The starting design is an antibody Fv that sits across a helical patch and an adjoining loop of its target, the NIF system FeS cluster assembly NifU N-terminal domain-containing protein from Fundidesulfovibrio. All structures are models, and binding effects are predicted from them rather than measured.

Target sequence: MSTRVKDSFAQLIRPVDNFNAEGVHGCTTCKKAITLQLRIVDEKVEEAGGKAEGCFYSRQCLAALISMIKGMSIYDLYPMTNADLRPHLAVVKDDYDCDVFTIGALKLALRDYEKKMAA

Starting design: VH: QVQLVESGGGLVQPGGSLRLSCAASGFTIDDSVISWVRQAPGKGLEWVSAIIVSIDFTYYADSVKGRFTISRDNSKNTLYLQMNSLRAEDTAVYYCAKLEYIPGTKLPVFQHWGQGTLVTVSS VL: DIQMTQSPSSVSASVGDSVTITCRASQGIEDRLAWYQQRPGKAPKLLIYAASNLNTGVPSRFSGSGSGTDFTLTISDLQAEDFATYYCQQLYFKHTTFGGGTKVDIK

Co-folded model of the target and the binder:
């Protein structure tokens, strides 16, 4: 029996089946993108997931967002900022804007949801 | 108002086990990153382990990895440090400390510390 | 891990003196450095955050400077309550580390 490597981010950061909102945001100069996927049912986040390739900082930010927003009303999502993520982060650096990009992905996902509802 | 209280320290023989508690009040551990930091008698501070509670992500100093396990019970607003295979060099006062960011900034600090609990590993 | 080298390990001084403590990081940590004061038998107390910013309630006789790898804590006009041990801490990586400490003793 080999030693098992546990990756708690893989439990949170995974594709969402039947998502109805998706946002992709990232720093092209950093070659990092954060993808957020939501399944919104009855104006609440039933499931959240996505993809964050690269370093600990981007995965930390996306995992924190996913853990926070599951079960929330979409009306509580619109005012969220990167400051809301900060208590969940072990490290935040000035030269890495992964927290801003993660909130950007949320805003784009909400815009995507609005477009799909108007359809 | 933020308060951290450690408990569970005591005397234990080498190779033994002990579980420390860090009880929090004035805030919810659910939205926190909390560390264990130890100080051997007459020595400096050494970071031991931490947990990002919201995502259940734990990480450890190399000196304790594989022997110590940090866990939590959110319903009791309490963290635990399970210490196994204890050695004489694990003798220390163990503190828990909360990572915070100065409001409106990305500037990290350990603003709040418990008063510590003494662990003595001796024959 | 980032090594934090603090010097001197101890210094003797009188009330009214100035004391300078240095801390060197093994790699660049930007301004992600904190200074703590610890009295015997007590938990550490935050003095300085982000290399140069005074924590609430800390007297202005404490000052911090530096960035990158070299950092300094200066205590001007030492008071009786300032005789304690001082630690630097890097918070640049999630594996935070402390300097070895500087004991400031009464002469």
């Amino acid at each position: 029996m080999s030693t098992r490597v546990k990756d708690s981010f893989a439990q949170l950061i995974r594709p969402v089946d039947n998502f109805n909102a998706e946002g992709v945001h990232g720093c092209t100069t950093c070659k990092k993108a954060i993808t957020l996927q939501l399944r919104i049912v009855d104006e609440k986040v039933e499931e959240a997931g996505g993809k964050a390739e690269g370093c600990f900082y981007s995965r930390q930010c996306l995992a924190a967002l996913i853990s926070m927003i599951k079960g929330m009303s979409i009306y509580d999502l619109y005012p969220m900022t990167n400051a809301d993520l900060r208590p969940h982060l072990a490290v935040v650096k000035d030269d890495y804007d992964c927290d801003v990009f993660t909130i950007g992905a949320l805003k784009l996902a909400l815009r995507d949801y609005e477009k799909k509802m108007a359809a | 108002q933020v308060q951290l209280v450690e408990s569970g320290g005591g005397l234990v023989q080498p190779g033994g086990s002990l579980r420390l508690s860090c009880a929090a009040s004035g805030f919810t551990i659910d939205d926190s990153v909390i560390s264990w930091v130890r100080q051997a008698p007459g020595k400096g501070l050494e970071w031991v382990s931490a947990i990002i509670v919201s995502i259940d992500f734990t990480y450890y100093a190399d000196s304790v990895k594989g022997r110590f396990t940090i866990s939590r019970d959110n319903s009791k607003n309490t963290l635990y440090l399970q210490m196994n295979s204890l050695r004489a060099e694990d003798t220390a006062v163990y503190y828990c400390a909360k990572l915070e960011y100065i409001p409106g900034t990305k500037l990290p600090v350990f603003q709040h510390w418990g008063q510590g609990t003494l662990v003595t590993v001796s024959s | 891990d980032i090594q934090m080298t603090q010097s001197p390990s101890s210094v003797s001084a009188s009330v009214g003196d100035s004391v300078t403590i240095t801390c060197r990081a093994s790699q660049g940590i930007e301004d992600r450095l904190a200074w703590y004061q610890q009295r015997p038998g007590k938990a550490p107390k935050l003095l300085i955050y982000a290399a140069s910013n005074l924590n609430t309630g800390v007297p202005s006789r404490f000052s911090g400077s530096g960035s990158g790898t070299d950092f300094t804590l200066t205590i001007s006009d030492l008071q009786a309550e300032d005789f304690a041990t001082y630690y630097c801490q890097q918070l640049y990586f999630k594996h935070t580390t402390f300097g070895g400490g500087t004991k400031v003793d009464i002469k």

Numbering runs sequentially along each chain, without an antibody scheme. The heavy chain covers the target's helical residues F9, L12 and F56 and follows the loop around H88 and A90. The light chain faces that loop's charged stretch, K93 to D95.

The first design combines heavy-chain S54R with light-chain F93E. The serine, in CDR-H2, hydrogen-bonds to target H88, and the phenylalanine, in CDR-L3, rests on target K93. The changes render the binder more potent in predicted binding, and this becomes the baseline. R54 lies against target S67 and H88, its backbone bonding to S67, while E93 makes no lasting contact. The arginine's reach may help, though neither change is tested alone.

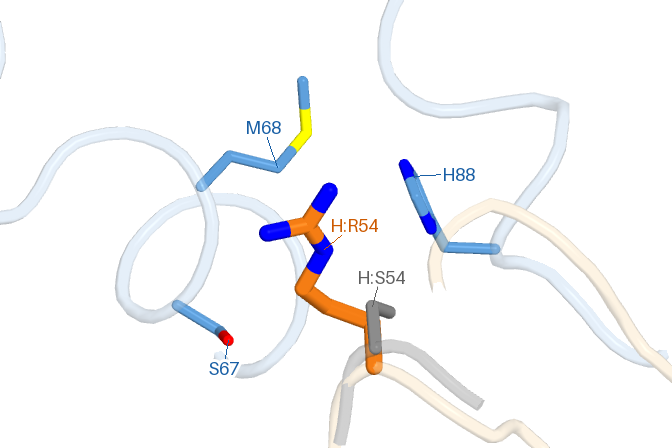
Heavy-chain S54R near target S67, M68 and H88, with the old side chain gray, the new one orange and target residues blue. Here and below, any dashes link polar atoms that lie close in one sampled model; a bond that most other predictions lack is treated as absent in the text.

Heavy-chain R54G and G104T remove the side chain lying on target S67 and H88 and enlarge a CDR-H3 glycine that has no regular partner. What they do to predicted binding is weaken it greatly. The Fv cannot be placed reliably, so lost packing and altered loop shape are only possible explanations.

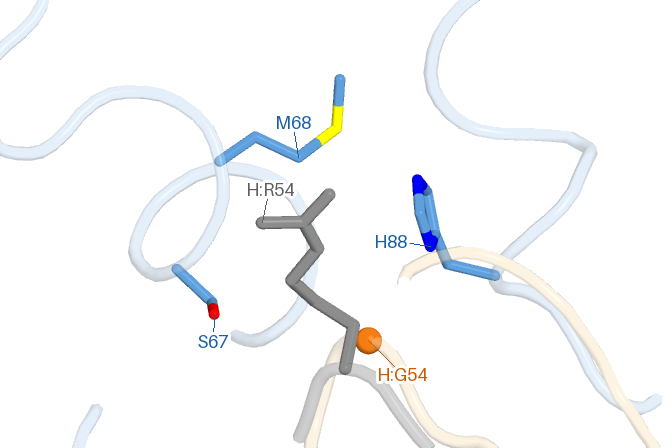
Heavy-chain R54G, overlaid on the baseline pose, near target S67, M68 and H88.

Heavy-chain F57L comes with light-chain K94I. The CDR-H2 ring touches target F9 and F56, and the CDR-L3 lysine touches target F56 and V91. This design is expected to bind far less avidly than the baseline. L57 keeps both partners and adds target V5, but I94 shifts to target A90 and heavy-chain I55 loses F9. Branched aliphatic side chains may fit this aromatic patch poorly.

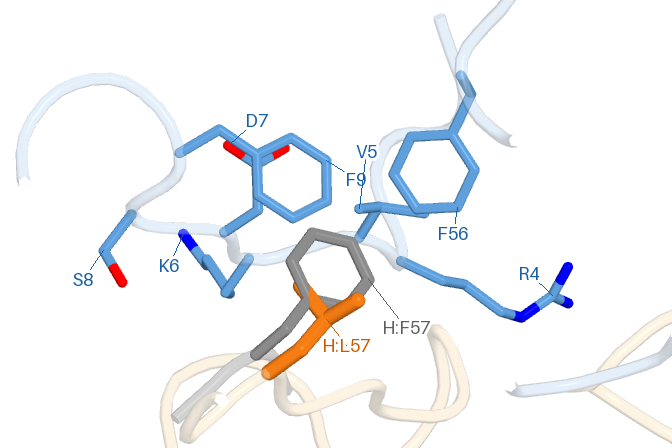
Heavy-chain F57L near target V5, F9 and F56.

Heavy-chain R54S restores serine in place of the arginine on target S67 and H88, while light-chain Y92E replaces a CDR-L3 ring resting on target K93. Effect on the modelled hold: looser. S54 regains its hydrogen bond to H88 and E92 forms a salt bridge with K93, but these polar links apparently do not repay the lost packing.

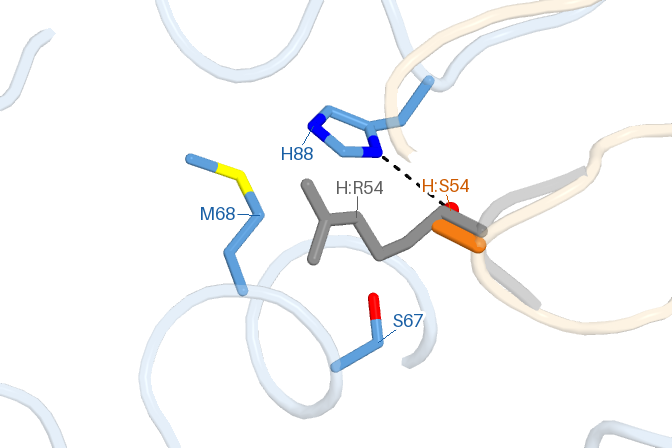
Heavy-chain R54S near target S67, M68 and H88.

Heavy-chain S32D and I55T alter a CDR-H1 serine that grazes target P87 and H88 and a CDR-H2 isoleucine nestled against target F9, L12 and A63. The pair appears strongly detrimental to predicted binding. No dependable pose emerges. Threonine may be too small and polar for that hydrophobic surface, and the added charge could also interfere.

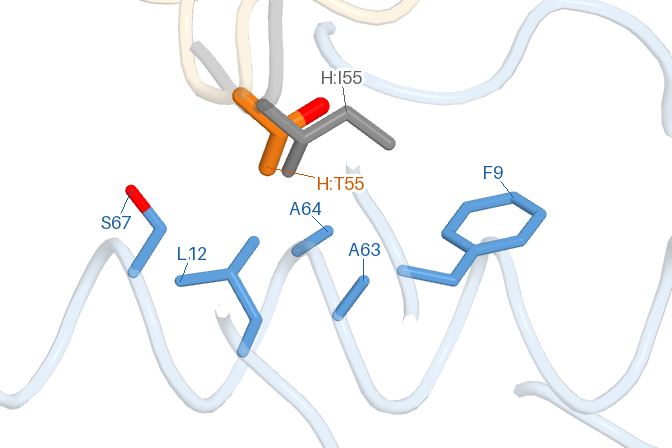
Heavy-chain I55T, overlaid on the baseline pose, near target F9, L12 and A63.

In heavy-chain Y59V and T105V, the outgoing CDR-H2 tyrosine leans on target A90 and the CDR-H3 threonine bonds through its backbone to target R86. The changes render the binder far less potent in the prediction. Neither valine holds a contact, and heavy-chain Y101 and K106 lose hydrogen bonds to the target backbone, suggesting that CDR-H3 is seated less well.

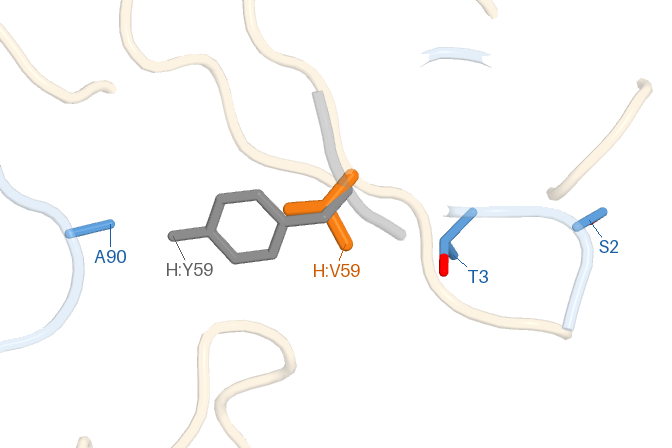
Heavy-chain Y59V near target S2, T3 and A90.

Light-chain R32K and K94R both preserve positive charge. R32, in CDR-L1, pairs with target D94 and bonds to the backbone of target V92; K94 touches target F56 and V91. What the swaps do to computed binding is strengthen it, and both join the baseline. K32 retains the salt bridge and R94 stays on F56. Heavy-chain I55 now reaches target A64, and heavy-chain K106 gains bonds to the target backbone at K93 and D94, so the benefit may come from better seating overall.

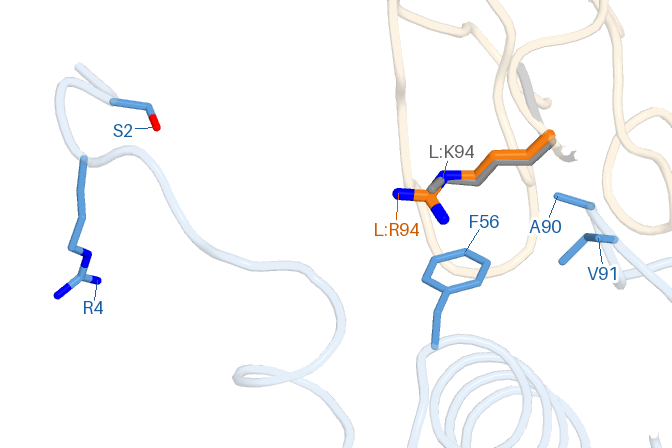
Light-chain K94R near target F56, A90 and V91.

Heavy-chain I55N accompanies light-chain E30R. The isoleucine covers target F9, L12, A63 and A64, while the CDR-L1 glutamate sits near the like charges of target D94 and D95. This binder is predicted to bind much less avidly than the baseline. Its placement is uncertain. The charge reversal looks favorable on paper, so a polar amide on the hydrophobic patch is the likelier cause.

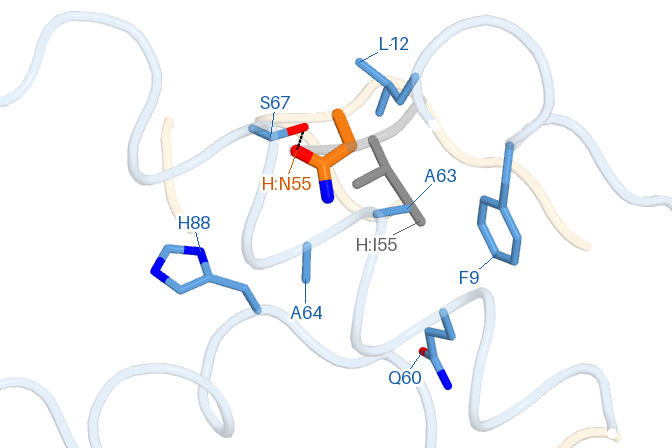
Heavy-chain I55N near target F9, L12, A63 and A64.

Heavy-chain I55Y and F57G enlarge the residue on that same patch and remove the ring touching target F9 and F56. Effect on the predicted hold: far looser. No trustworthy arrangement is found. Tyrosine may crowd the helices, while glycine would leave the target's aromatic rings uncovered.

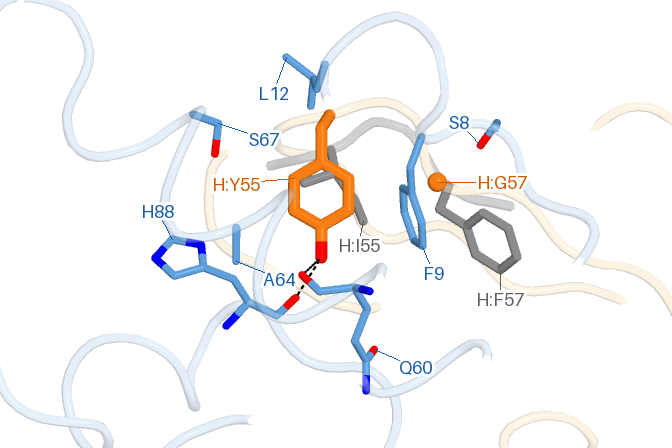
Heavy-chain I55Y and F57G near target F9, L12 and A64.

Heavy-chain V33G is paired with heavy-chain K106R. The CDR-H1 valine meets target H88 and A90; the CDR-H3 lysine bonds to the target loop's backbone and pairs with its D97. The combination appears highly detrimental to modelled binding. R106 keeps those links and adds a salt bridge to target D99, but approaches the positive target R86. G33 only brushes target P87, and heavy-chain D31 loses H88. Lost packing, repulsion or both could be responsible.

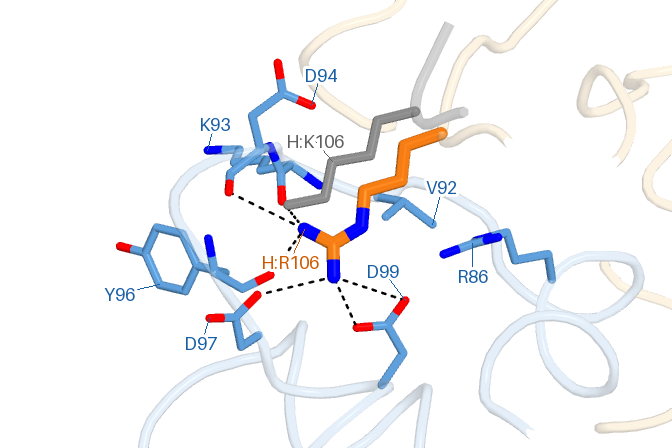
Heavy-chain K106R near target R86, D97 and D99.

Heavy-chain I52V shortens a CDR-H2 residue on target H88 and A90, and light-chain R94F replaces the arginine on target F56. Together they render the binder much less potent in computed binding. V52 keeps its partners, but F94 moves to A90, which heavy-chain L99 no longer touches. The earlier isoleucine at light-chain 94 shifted similarly, suggesting that hydrophobic residues there disturb the fit.

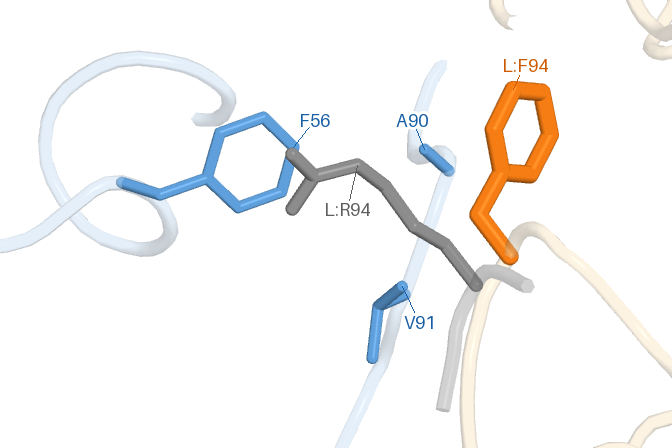
Light-chain R94F near target F56, A90 and V91.

Heavy-chain D31N and R54M neutralize a CDR-H1 aspartate on target H88 and the arginine that now spans target S67, M68 and H88. What they do to predicted binding is leave it about as is, and the baseline stands. N31 still meets H88, and M54 covers S67 and H88. Length therefore seems to matter more than charge at heavy-chain 54.

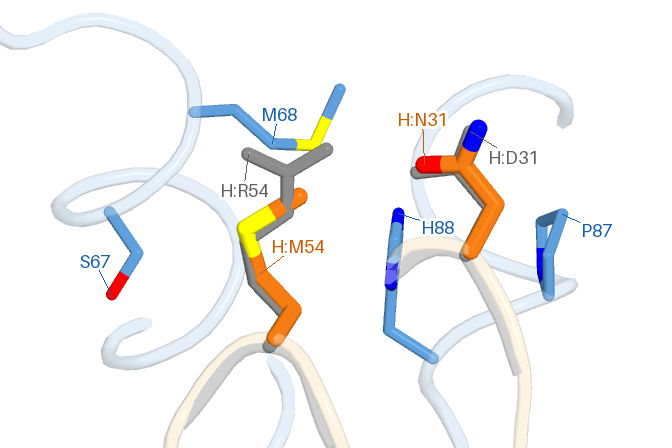
Heavy-chain R54M and D31N near target S67, M68, P87 and H88.

Heavy-chain D30F, at a CDR-H1 position that skims target H88, is combined with heavy-chain I52V, where isoleucine touches target H88 and A90. The binder is expected to bind about as avidly as the baseline, and neither change is kept. F30 remains peripheral and V52 retains both partners. This tolerance points to light-chain R94F as the likelier problem in the previous design containing I52V.

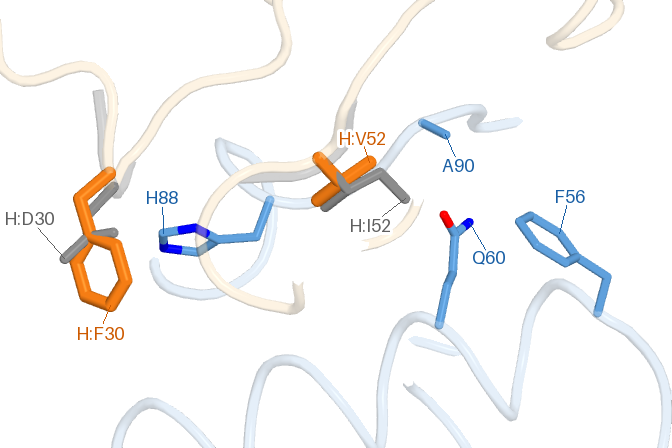
Heavy-chain I52V and D30F near target F56, Q60, H88 and A90.

Heavy-chain D56S and T105E replace a CDR-H2 aspartate in marginal contact with target S8 and the threonine whose backbone bonds to target R86. Effect on the computed hold: neither appreciably tighter nor looser, so the baseline stays. Both contacts persist. The glutamate forms no salt bridge with R86, which may be why its charge brings no evident gain.

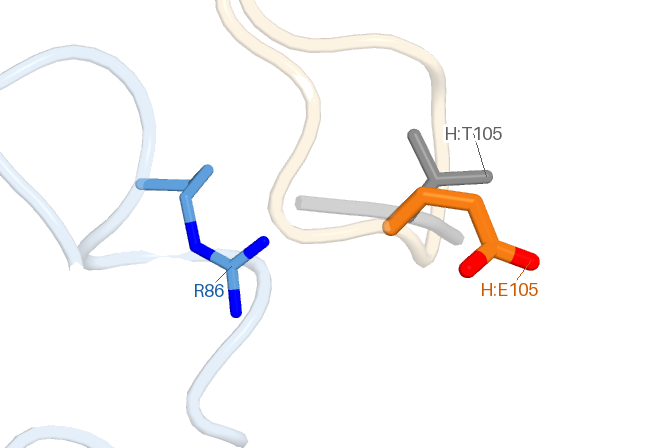
Heavy-chain T105E near target R86.

Heavy-chain F57T and K106Y replace the ring on target F9 and F56 and the lysine linked to target D97 and the nearby backbone. The pair appears severely detrimental to predicted binding. The model settles on no reliable pose. Threonine offers little surface to the aromatic patch and tyrosine cannot form a salt bridge, so either could contribute.

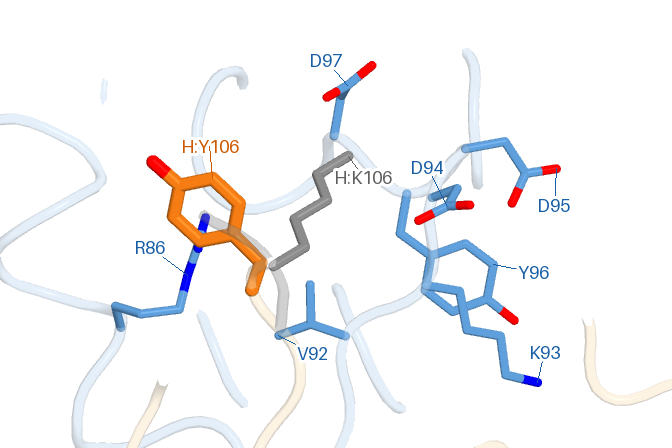
Heavy-chain K106Y, overlaid on the baseline pose, near target R86 and V92 to D97.

The best design carries heavy-chain S54R and light-chain R32K, F93E and K94R. It is predicted to bind far better than the start, with a confidently modelled interface.

Final design: VH: QVQLVESGGGLVQPGGSLRLSCAASGFTIDDSVISWVRQAPGKGLEWVSAIIVRIDFTYYADSVKGRFTISRDNSKNTLYLQMNSLRAEDTAVYYCAKLEYIPGTKLPVFQHWGQGTLVTVSS VL: DIQMTQSPSSVSASVGDSVTITCRASQGIEDKLAWYQQRPGKAPKLLIYAASNLNTGVPSRFSGSGSGTDFTLTISDLQAEDFATYYCQQLYERHTTFGGGTKVDIK

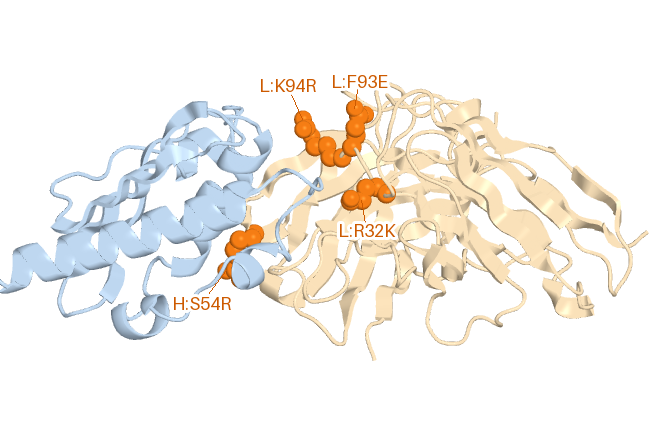
The final complex, with the target pale blue, the binder pale orange and side chains that differ from the start as orange spheres.

The predictions favor a binder that covers the target's hydrophobic helical patch and meets its loop with hydrogen bonds and positive charge. Because changes come in pairs, preferences at single positions are inferences. On the helices, they point to isoleucine at heavy-chain 55, phenylalanine at 57 and a long side chain, arginine or methionine, at 54. Along the loop, they favor retaining heavy-chain V33 and Y59, with isoleucine or valine at 52, around target H88 and A90. Lysines at heavy-chain 106 and light-chain 32 suit target D97 and D94, light-chain Y92 covers target K93, and a long basic residue at light-chain 94 lies against target F56.

Heavy-chain 30, 31 and 56 appear tolerant of the changes tried, as does 105 when its backbone bond survives. The changes to avoid are glycine at packing positions, polar or bulky replacements at heavy-chain 55, loss of the ring at heavy-chain 57 and hydrophobic residues at light-chain 94. An added salt bridge is no assurance of better predicted binding when packing is lost elsewhere.